# Side-chain replacements in a nanobody against ChrB

An isoleucine on a loop of ChrB, a protein from a mine drainage metagenome, offered a hydrophobic foothold to the nanobody studied here. All structures and outcomes below came from computational prediction rather than measurement, and real binding may differ.

Target sequence: MTWVTERRPHVDRCASAWFIRRFVDGKAVFRFIERGETIPRGSIPYDLPSAALGHHGRLVTFDALLAKYPRKDGGLSRMADLVRDIDLGIFRLPESHGLDHILYGLLLAEADDREILRQTHPIFEGLYRYLGGEGET

Starting nanobody: EVQLVESGGGLVQPGGSLRLSCAASGRTIDDYNMGWFRQAPGQEREFVALIVHDDGYTDYSDSAKGRFTISRDNAKNTVYLQMNSLKPEDTGVYFCAAKGTSYPGRFYWGQGTQVTVSS

Backbone model:
């Protein structure tokens, strides 16, 4: 399936893309649009103003994905805590500043958003496994 | 780019109150999660309070809960921290922070305002 989100993905959208490819759609293809552009027909939007899979209140898009595709997995719960800590600007967790800086730096260095997702996938995979994830490789 | 300037710090007796202000410029705060952090000498900067950009949800550190209140006035492009029942442990430099909710999603700091709680 084709998944669509806003261009220039940061922590939430990159973590969300990792989760989608890892647990929801192993053949996921990602496309990036400007805010307000027409969503491509037959695509699944996430973290866009009209998307059901999106940010609301204190919850981030990663939380919405976990709610729609539930899994009993402490590593995913800890990943969600970290994504919220960064995306909401709390920065209470020890990984938060480092991960935020790395992903921001990648956005500065790389103009191709598909390449950002490719580069960040192993980062989130490694983090997930460190956080005690039970997922398959 | 958003620029943040804190004010309202000072010397206060234990049990007293202060109201900190954070004036934002360059961008409106409507699209930012706003927060307050503090740093005591020799310590790392620590989270105090958050207010989320779209629904006004607030969160606080354990030490701030029940004593401090974060609020925002989007018309004045300003965020506030009302601090009540102040303790010597609240002494430090208080920083306003803004986290963008869309690209580039950058985290911005003010220069800080000193709060000293001493008898």
């Amino acid at each position: 399936m084709t998944w669509v989100t806003e261009r220039r993905p940061h922590v939430d959208r990159c973590a969300s893309a990792w989760f989608i490819r890892r647990f929801v759609d192993g053949k996921a293809v990602f496309r990036f649009i400007e805010r307000g552009e027409t969503i491509p027909r037959g695509s699944i939007p996430y973290d866009l103003p009209s998307a059901a899979l999106g940010h609301h209140g204190r919850l981030v898009t990663f939380d919405a994905l976990l709610a729609k595709y539930p899994r009993k997995d402490g590593g995913l719960s800890r990943m969600a805590d970290l994504v919220r800590d960064i995306d909401l600007g709390i920065f209470r967790l020890p990984e938060s500043h480092g991960l935020d800086h790395i992903l921001y730096g990648l956005l500065l260095a790389e103009a191709d958003d598909r390449e950002i997702l490719r580069q960040t996938h192993p980062i989130f995979e490694g983090l997930y496994r460190y956080l005690g994830g039970e997922g398959e490789t | 780019e958003v620029q943040l300037v804190e004010s309202g710090g000072g010397l206060v007796q234990p049990g007293g109150s202060l109201r900190l202000s954070c004036a934002a410029s360059g961008r409106t705060i409507d699209d930012y999660n706003m927060g307050w952090f503090r740093q005591a000498p020799g310590q790392e900067r620590e989270f105090v309070a958050l207010i989320v950009h779209d629904d006004g949800y607030t969160d606080y550190s354990d030490s701030a809960k029940g004593r401090f209140t974060i609020s925002r006035d989007n018309a004045k492009n300003t965020v506030y921290l009302q601090m009540n029942s102040l303790k010597p442990e609240d002494t430090g430099v208080y920083f306003c922070a803004a986290k963008g909710t869309s690209y580039p999603g950058r985290f911005y700091w003010g220069q800080g305002t000193q709060v000293t709680v001493s008898s």

Numbering runs sequentially along each chain and follows no antibody scheme. In the starting model that isoleucine, target Ile90, lay against binder Phe37, Phe47 and Leu50. The binder's CDR2 loop met target Gly57 and Arg58, while CDR3 reached from the Asp87–Phe91 stretch to target Tyr104. Each variant was compared with the parent sequence, meaning the best design up to that point.

## Y32R and H53L

Binder Tyr32 in CDR1 had no lasting contact with the target, and His53 in CDR2 only grazed target His55. With both replaced, the modelled interaction got stronger, and this variant became the parent sequence.

Arg32 lay against target His55, hydrogen-bonded to the Gly57 backbone and formed a salt bridge with Asp87, whereas Leu53 found no partner. Elsewhere, binder Asp59 paired with target Arg92 and binder Lys99 with Asp87, although some packing was lost, including that of Phe37 on Ile90. Arginine plausibly suited this spot because its long, charged side chain can reach both a carboxylate and backbone oxygens, but the two replacements were not tested separately.

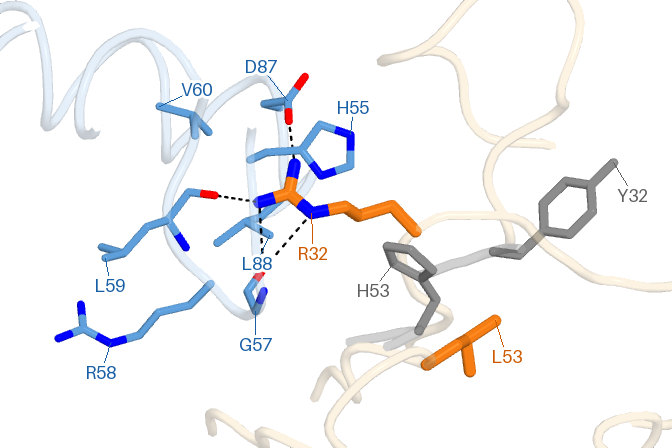
Y32R and H53L near target His55, Gly57 and Asp87, with the old binder laid onto the new pose, old side chains in gray, new ones in orange and target residues in blue. Dashes in these pictures mark polar contacts in a single prediction; only those that persist from model to model count as bonds in the text.

## D54G

Binder Asp54 in CDR2 made only glancing contact with target Gly57. Replacing it with glycine was predicted to impair binding, so the parent sequence stayed.

Gly54 held no contact, and binder Phe37 returned to target Ile90, neither of which explains the loss. Glycine may have made the loop too flexible, or the negative charge may have been useful near target Arg58.

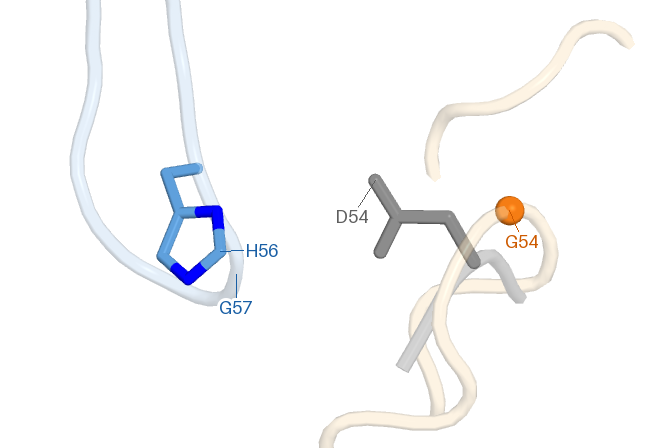
D54G beside target His56 and Gly57.

## F107R

In CDR3, binder Phe107 rested on target Gly89 and Phe91. The calculation favored arginine here, and the replacement was carried forward.

Arg107 still lay against Phe91. Binder Lys99 gained packing on target Gly89 but lost its salt bridge to Asp87, and binder Tyr103 reached target His10. Arginine can cover an aromatic ring while offering hydrogen bond donors, which may have suited a loop with exposed backbone.

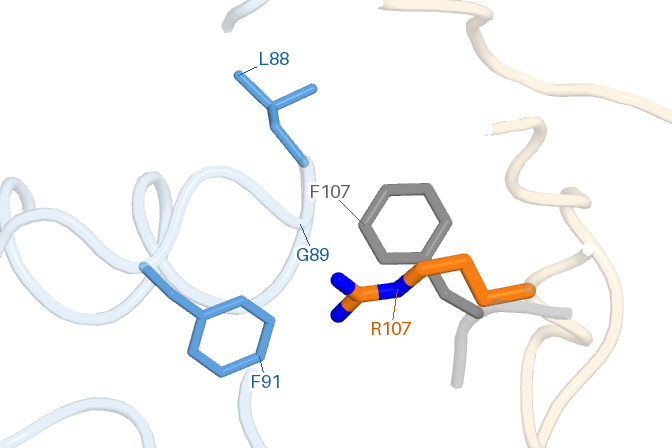
F107R beside target Leu88, Gly89 and Phe91.

## D55T and T101Q

Binder Asp55 in CDR2 brushed target Gly57, and Thr101 in CDR3 brushed target Arg35. Together the replacements were predicted to be very harmful, and they were dropped.

The variant could not be placed reliably on the target, leaving no new contacts to interpret. A branched threonine might have distorted the CDR2 turn, but a role for Gln101 could not be excluded.

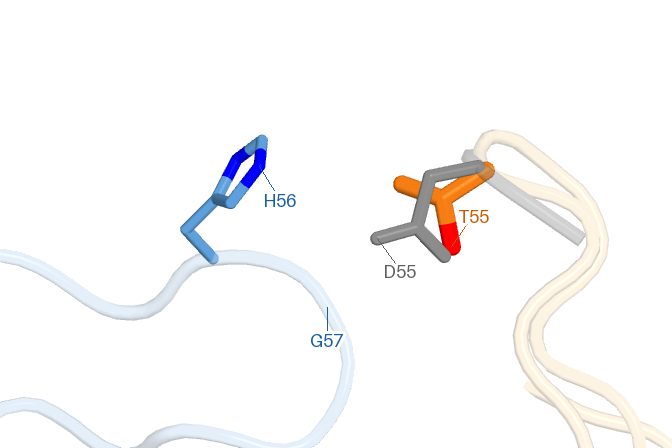
D55T near target His56 and Gly57, with the variant laid onto the earlier design's pose.

## R32Y and D54K

Binder Arg32 touched target His55 and Leu88, hydrogen-bonded to the Gly57 and Leu59 backbones and paired with Asp87, while Asp54 grazed Gly57. The modelled interaction got weaker with these replacements, and neither was kept.

Neither Tyr32 nor Lys54 engaged the target steadily. Binder Asp31 gained a salt bridge to target Arg35, but binder Val52 left Gly57 and Lys99 left Leu88. Losing the arginine's network was a likely cause, although removing Asp54 had already been disfavored by itself.

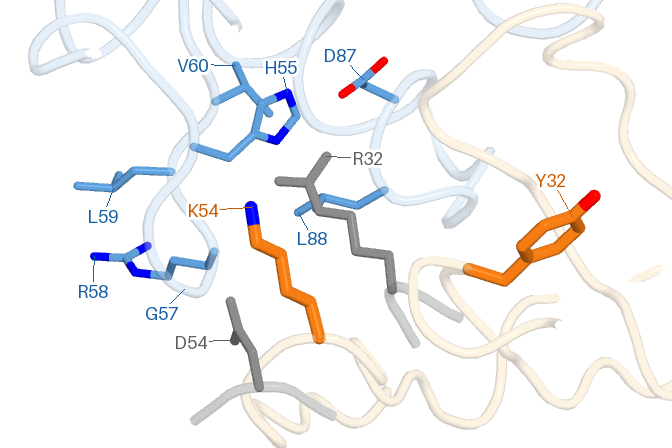
R32Y and D54K with target His55, Gly57, Leu59 and Asp87.

## R32E and Y57L

Here binder Arg32, the partner of target Asp87, changed along with CDR2 Tyr57, which lay against target Arg58 and hydrogen-bonded to it. The calculation strongly disfavored the pair, and the parent sequence stood.

No trustworthy pose emerged. Glutamate would probably have been repelled by Asp87, and leucine lacked an aromatic face for Arg58, so either could have contributed.

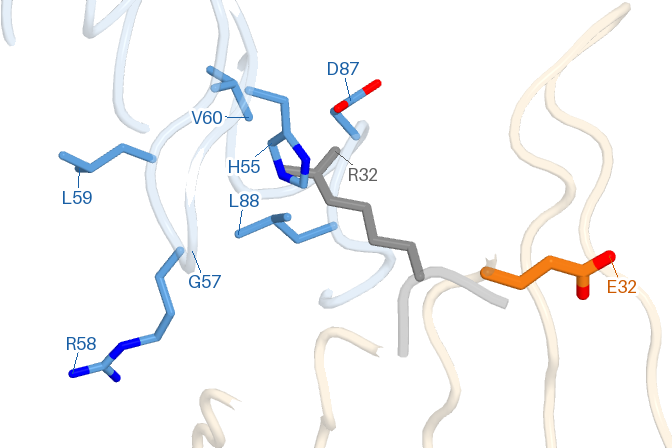
R32E among target His55, Gly57, Asp87 and Leu88.

## I29L, T101S and P104Y

Binder Ile29 had no regular partner, Thr101 skimmed target Arg35, and Pro104 sat on the target's Tyr104. Predicted binding was about the same after these replacements, which were not adopted.

Leu29 stayed out of contact, and Ser101 grazed target His55. The binder's new Tyr104 spread across target His10, Tyr104 and Leu107. That broader contact brought no net gain, suggesting that this patch offered little reward for extra bulk.

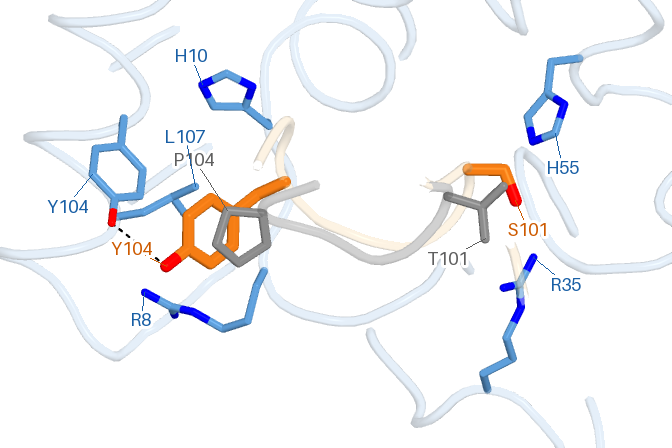
P104Y and T101S with target His10, Arg35, His55, Tyr104 and Leu107.

## R32Y and Y103H

Binder Arg32 linked the target's His55 loop to Asp87, and Tyr103 in CDR3 lay across target Arg8, His10, Tyr104 and Leu107. This combination of replacements was predicted to be harmful and was set aside.

Tyr32 again held no contact, and binder Asn33 lost its hydrogen bond to the target's Leu88 backbone. His103 retained Arg8 and Leu107. The loss of Arg32, shared with earlier disfavored variants, seemed the likelier cause.

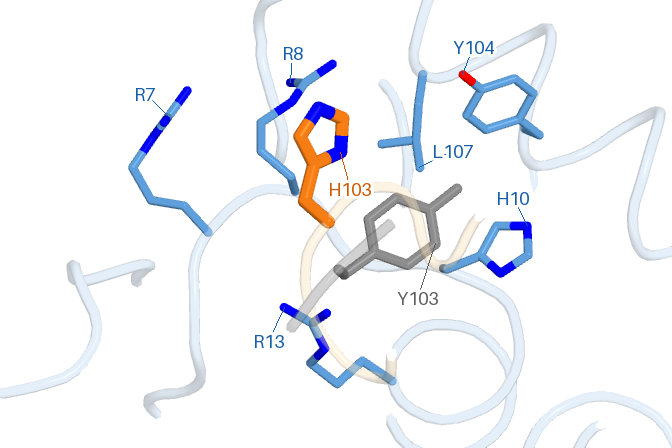
Y103H near target Arg8, His10, Tyr104 and Leu107.

## I29L

Binder Ile29 in CDR1, which had no persistent target contact, was now replaced alone. The change was predicted to be harmless but no help, so isoleucine remained.

Leu29 also stayed off the target. Exchanging similar hydrophobic side chains outside the interface presumably disturbed little.

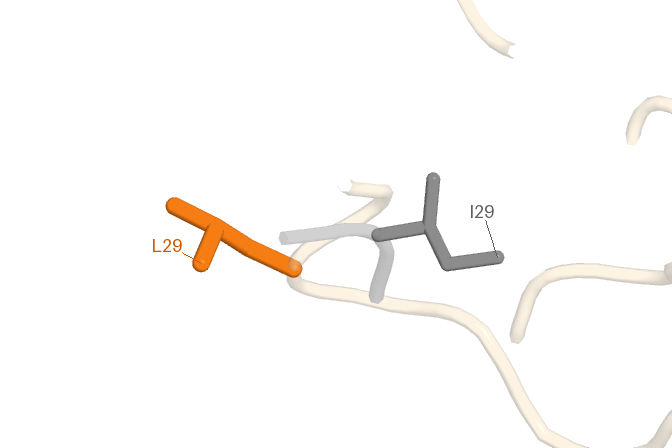
I29L, with the old binder laid onto the new pose and no target residue close enough to draw.

## T101W

Binder Thr101 lay just within reach of target Arg35. Tryptophan left the modelled interaction essentially unchanged and was not carried forward.

Trp101 settled against target His55, while binder Arg32 lost its packing on that residue. One contact apparently substituted for another.

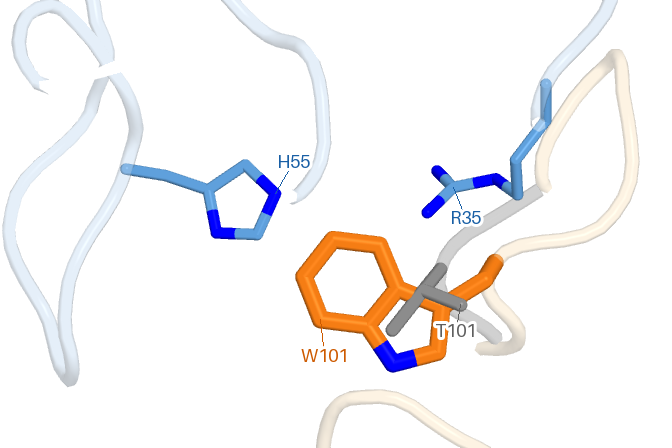
T101W with target Arg35 and His55.

## R32Y, Y57F and Y103H

In the parent sequence, binder Arg32 paired with target Asp87, Tyr57 hydrogen-bonded to Arg58, and Tyr103 covered the patch around target His10. Replacing all three was predicted to impair binding severely, and the variant was discarded.

Tyr32 and His103 had no stable contacts, and Phe57 lay against Arg58 without the hydrogen bond. Binder Asn33 and Lys99 both lost their hold on target Leu88. Because the drop exceeded that for R32Y with Y103H, the Tyr57 hydroxyl may have mattered, at least in this background.

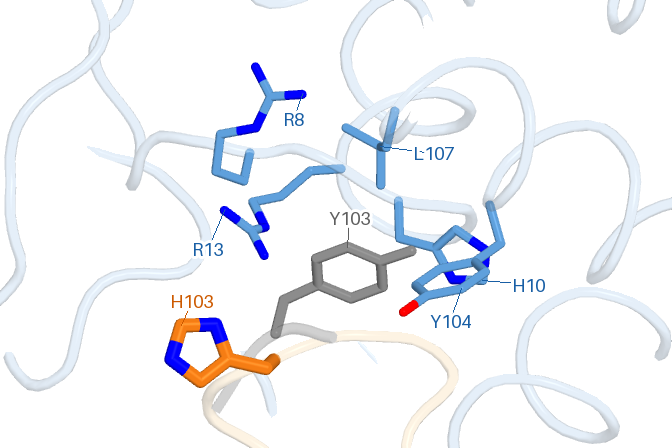
Y103H with target Arg8, His10, Arg13, Tyr104 and Leu107.

## Y103R

Binder Tyr103, which touched target Arg8, His10, Tyr104 and Leu107, was next replaced by itself. The calculation was roughly indifferent, and the parent sequence was retained.

Arg103 kept none of those contacts. The tyrosine's packing therefore seemed to contribute little, a reminder that a visible contact need not be an important one.

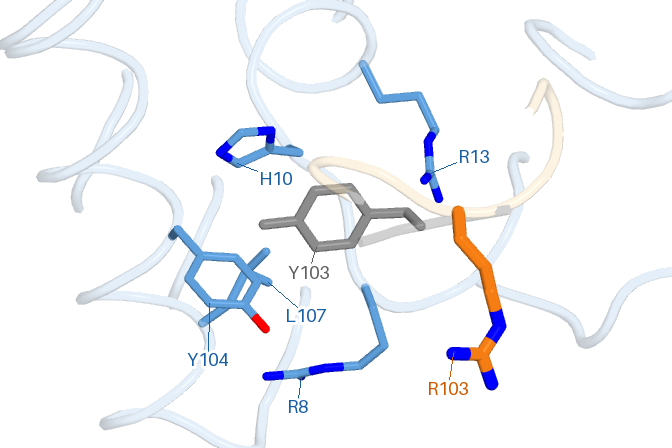
Y103R near target Arg8, His10, Tyr104 and Leu107.

## D31I, G100L and T101S

Binder Asp31 in CDR1 and Gly100 in CDR3 had no consistent target contact, and Thr101 brushed target Arg35. The replacements were predicted to be helpful as a set, and all entered the parent sequence.

Ile31 and Leu100 found no steady partners, and Ser101 only grazed target His55. Elsewhere, binder Asp55 gained a hydrogen bond to the backbone of target Arg58. The new side chains' contacts did not explain the gain. An indirect effect on loop shape was possible, but no single replacement could be credited.

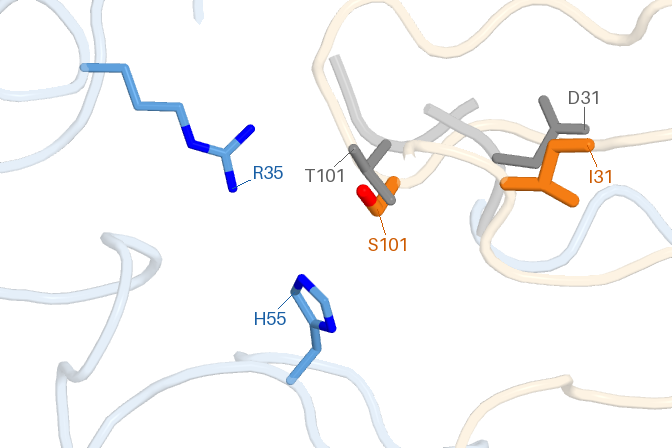
T101S and D31I with target Arg35 and His55.

## V52Y

Binder Val52 in CDR2 nestled against target Gly57 and Arg58. With tyrosine there, the modelled interaction got much weaker, so valine stayed.

The prediction gave no dependable arrangement of the complex. The target loop probably approached too closely to leave room for a large ring.

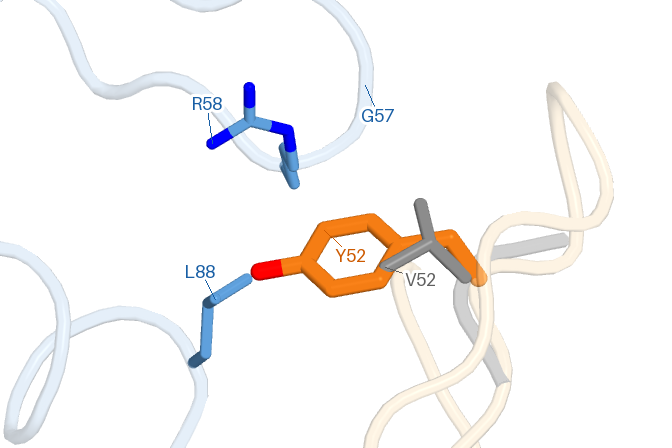
V52Y near target Gly57, Arg58 and Leu88, with the variant laid onto the earlier design's pose.

## D55G and Y57R

Binder Asp55 touched target Gly57 and hydrogen-bonded to the Arg58 backbone, while Tyr57 lay along Arg58. These replacements were heavily disfavored by the calculation and were not kept.

The binder had no reliable placement. Removing an acid and adding a base beside Arg58 may have caused repulsion, on top of the loss of the original side chains' contacts.

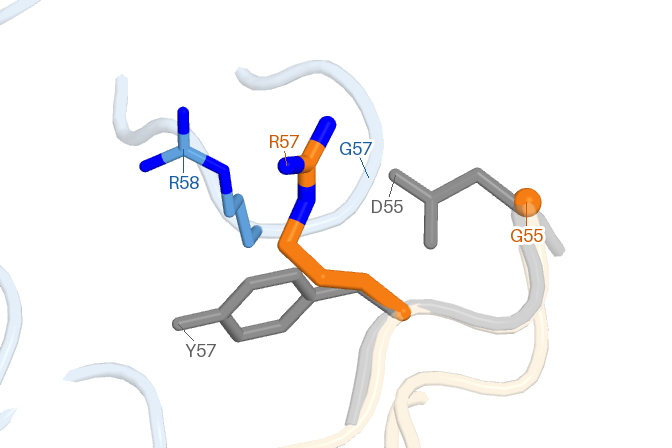
Y57R and D55G near target Gly57 and Arg58, with the variant laid onto the earlier design's pose.

## D59Q, K99S and R107Y

Binder Asp59 in CDR2 formed a salt bridge with target Arg92. In CDR3, Lys99 hydrogen-bonded to the target's Asp87 backbone and touched Leu88 and Gly89, while Arg107 by now bonded to the Gly89 backbone as well as resting on Phe91. Predicted binding fell sharply with these replacements, and the parent sequence was kept.

Gln59 lay against Ile90 with no salt bridge, and Ser99 scarcely reached Asp87. Tyr107 touched Gly89 and bonded to the Leu88 backbone but left Phe91. Binder Tyr60 also lost its backbone hydrogen bond to Arg92. The grip along this target segment probably loosened at several points, though the individual effects could not be separated.

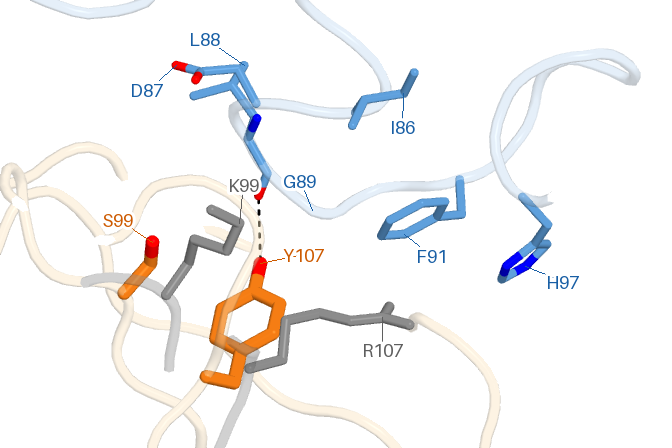
R107Y and K99S with target Asp87, Leu88, Gly89 and Phe91.

## The resulting design

The best design carried Y32R, H53L, F107R, D31I, G100L and T101S. The calculation favored it by a wide margin over the start, with moderate confidence in its interface.

Final nanobody: EVQLVESGGGLVQPGGSLRLSCAASGRTIDIRNMGWFRQAPGQEREFVALIVLDDGYTDYSDSAKGRFTISRDNAKNTVYLQMNSLKPEDTGVYFCAAKLSSYPGRRYWGQGTQVTVSS

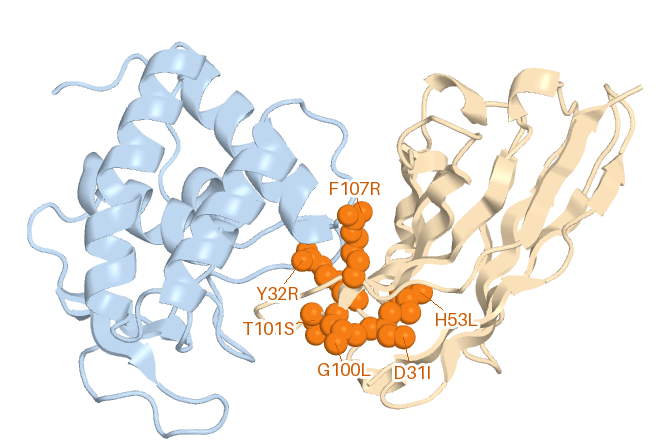
The whole final complex, with the target in pale blue, the binder in pale orange and side chains that differ from the start as orange spheres.

## What the predictions favored

The predictions favored a binder that held two target segments together, His55–Leu59 and Asp87–Arg92. An arginine at binder position 32 spanned them, pairing with Asp87 and bonding to loop backbone. Every variant that removed it fared worse, though each also carried other replacements.

Against target Gly57 and Arg58, the preferred CDR2 had a compact valine at 52, aspartates at 54 and 55, and a tyrosine at 57. Along the other segment, binder Asn33, Lys99 and Arg107 supplied hydrogen bonds to the target backbone, hydrophobic Phe47 and Leu50 covered Ile90, and acidic Asp59 met Arg92. Binder positions 29, 101, 103 and 104 tolerated change, and added aromatic contact at 101 or 104 brought no predicted gain.

The predictions argued most directly against a bulky ring at binder position 52 and glycine at 54. From combined replacements, they also argued against placing an acid near target Asp87 or a base near Arg58, and against stripping the charged side chains from binder positions 59, 99 and 107.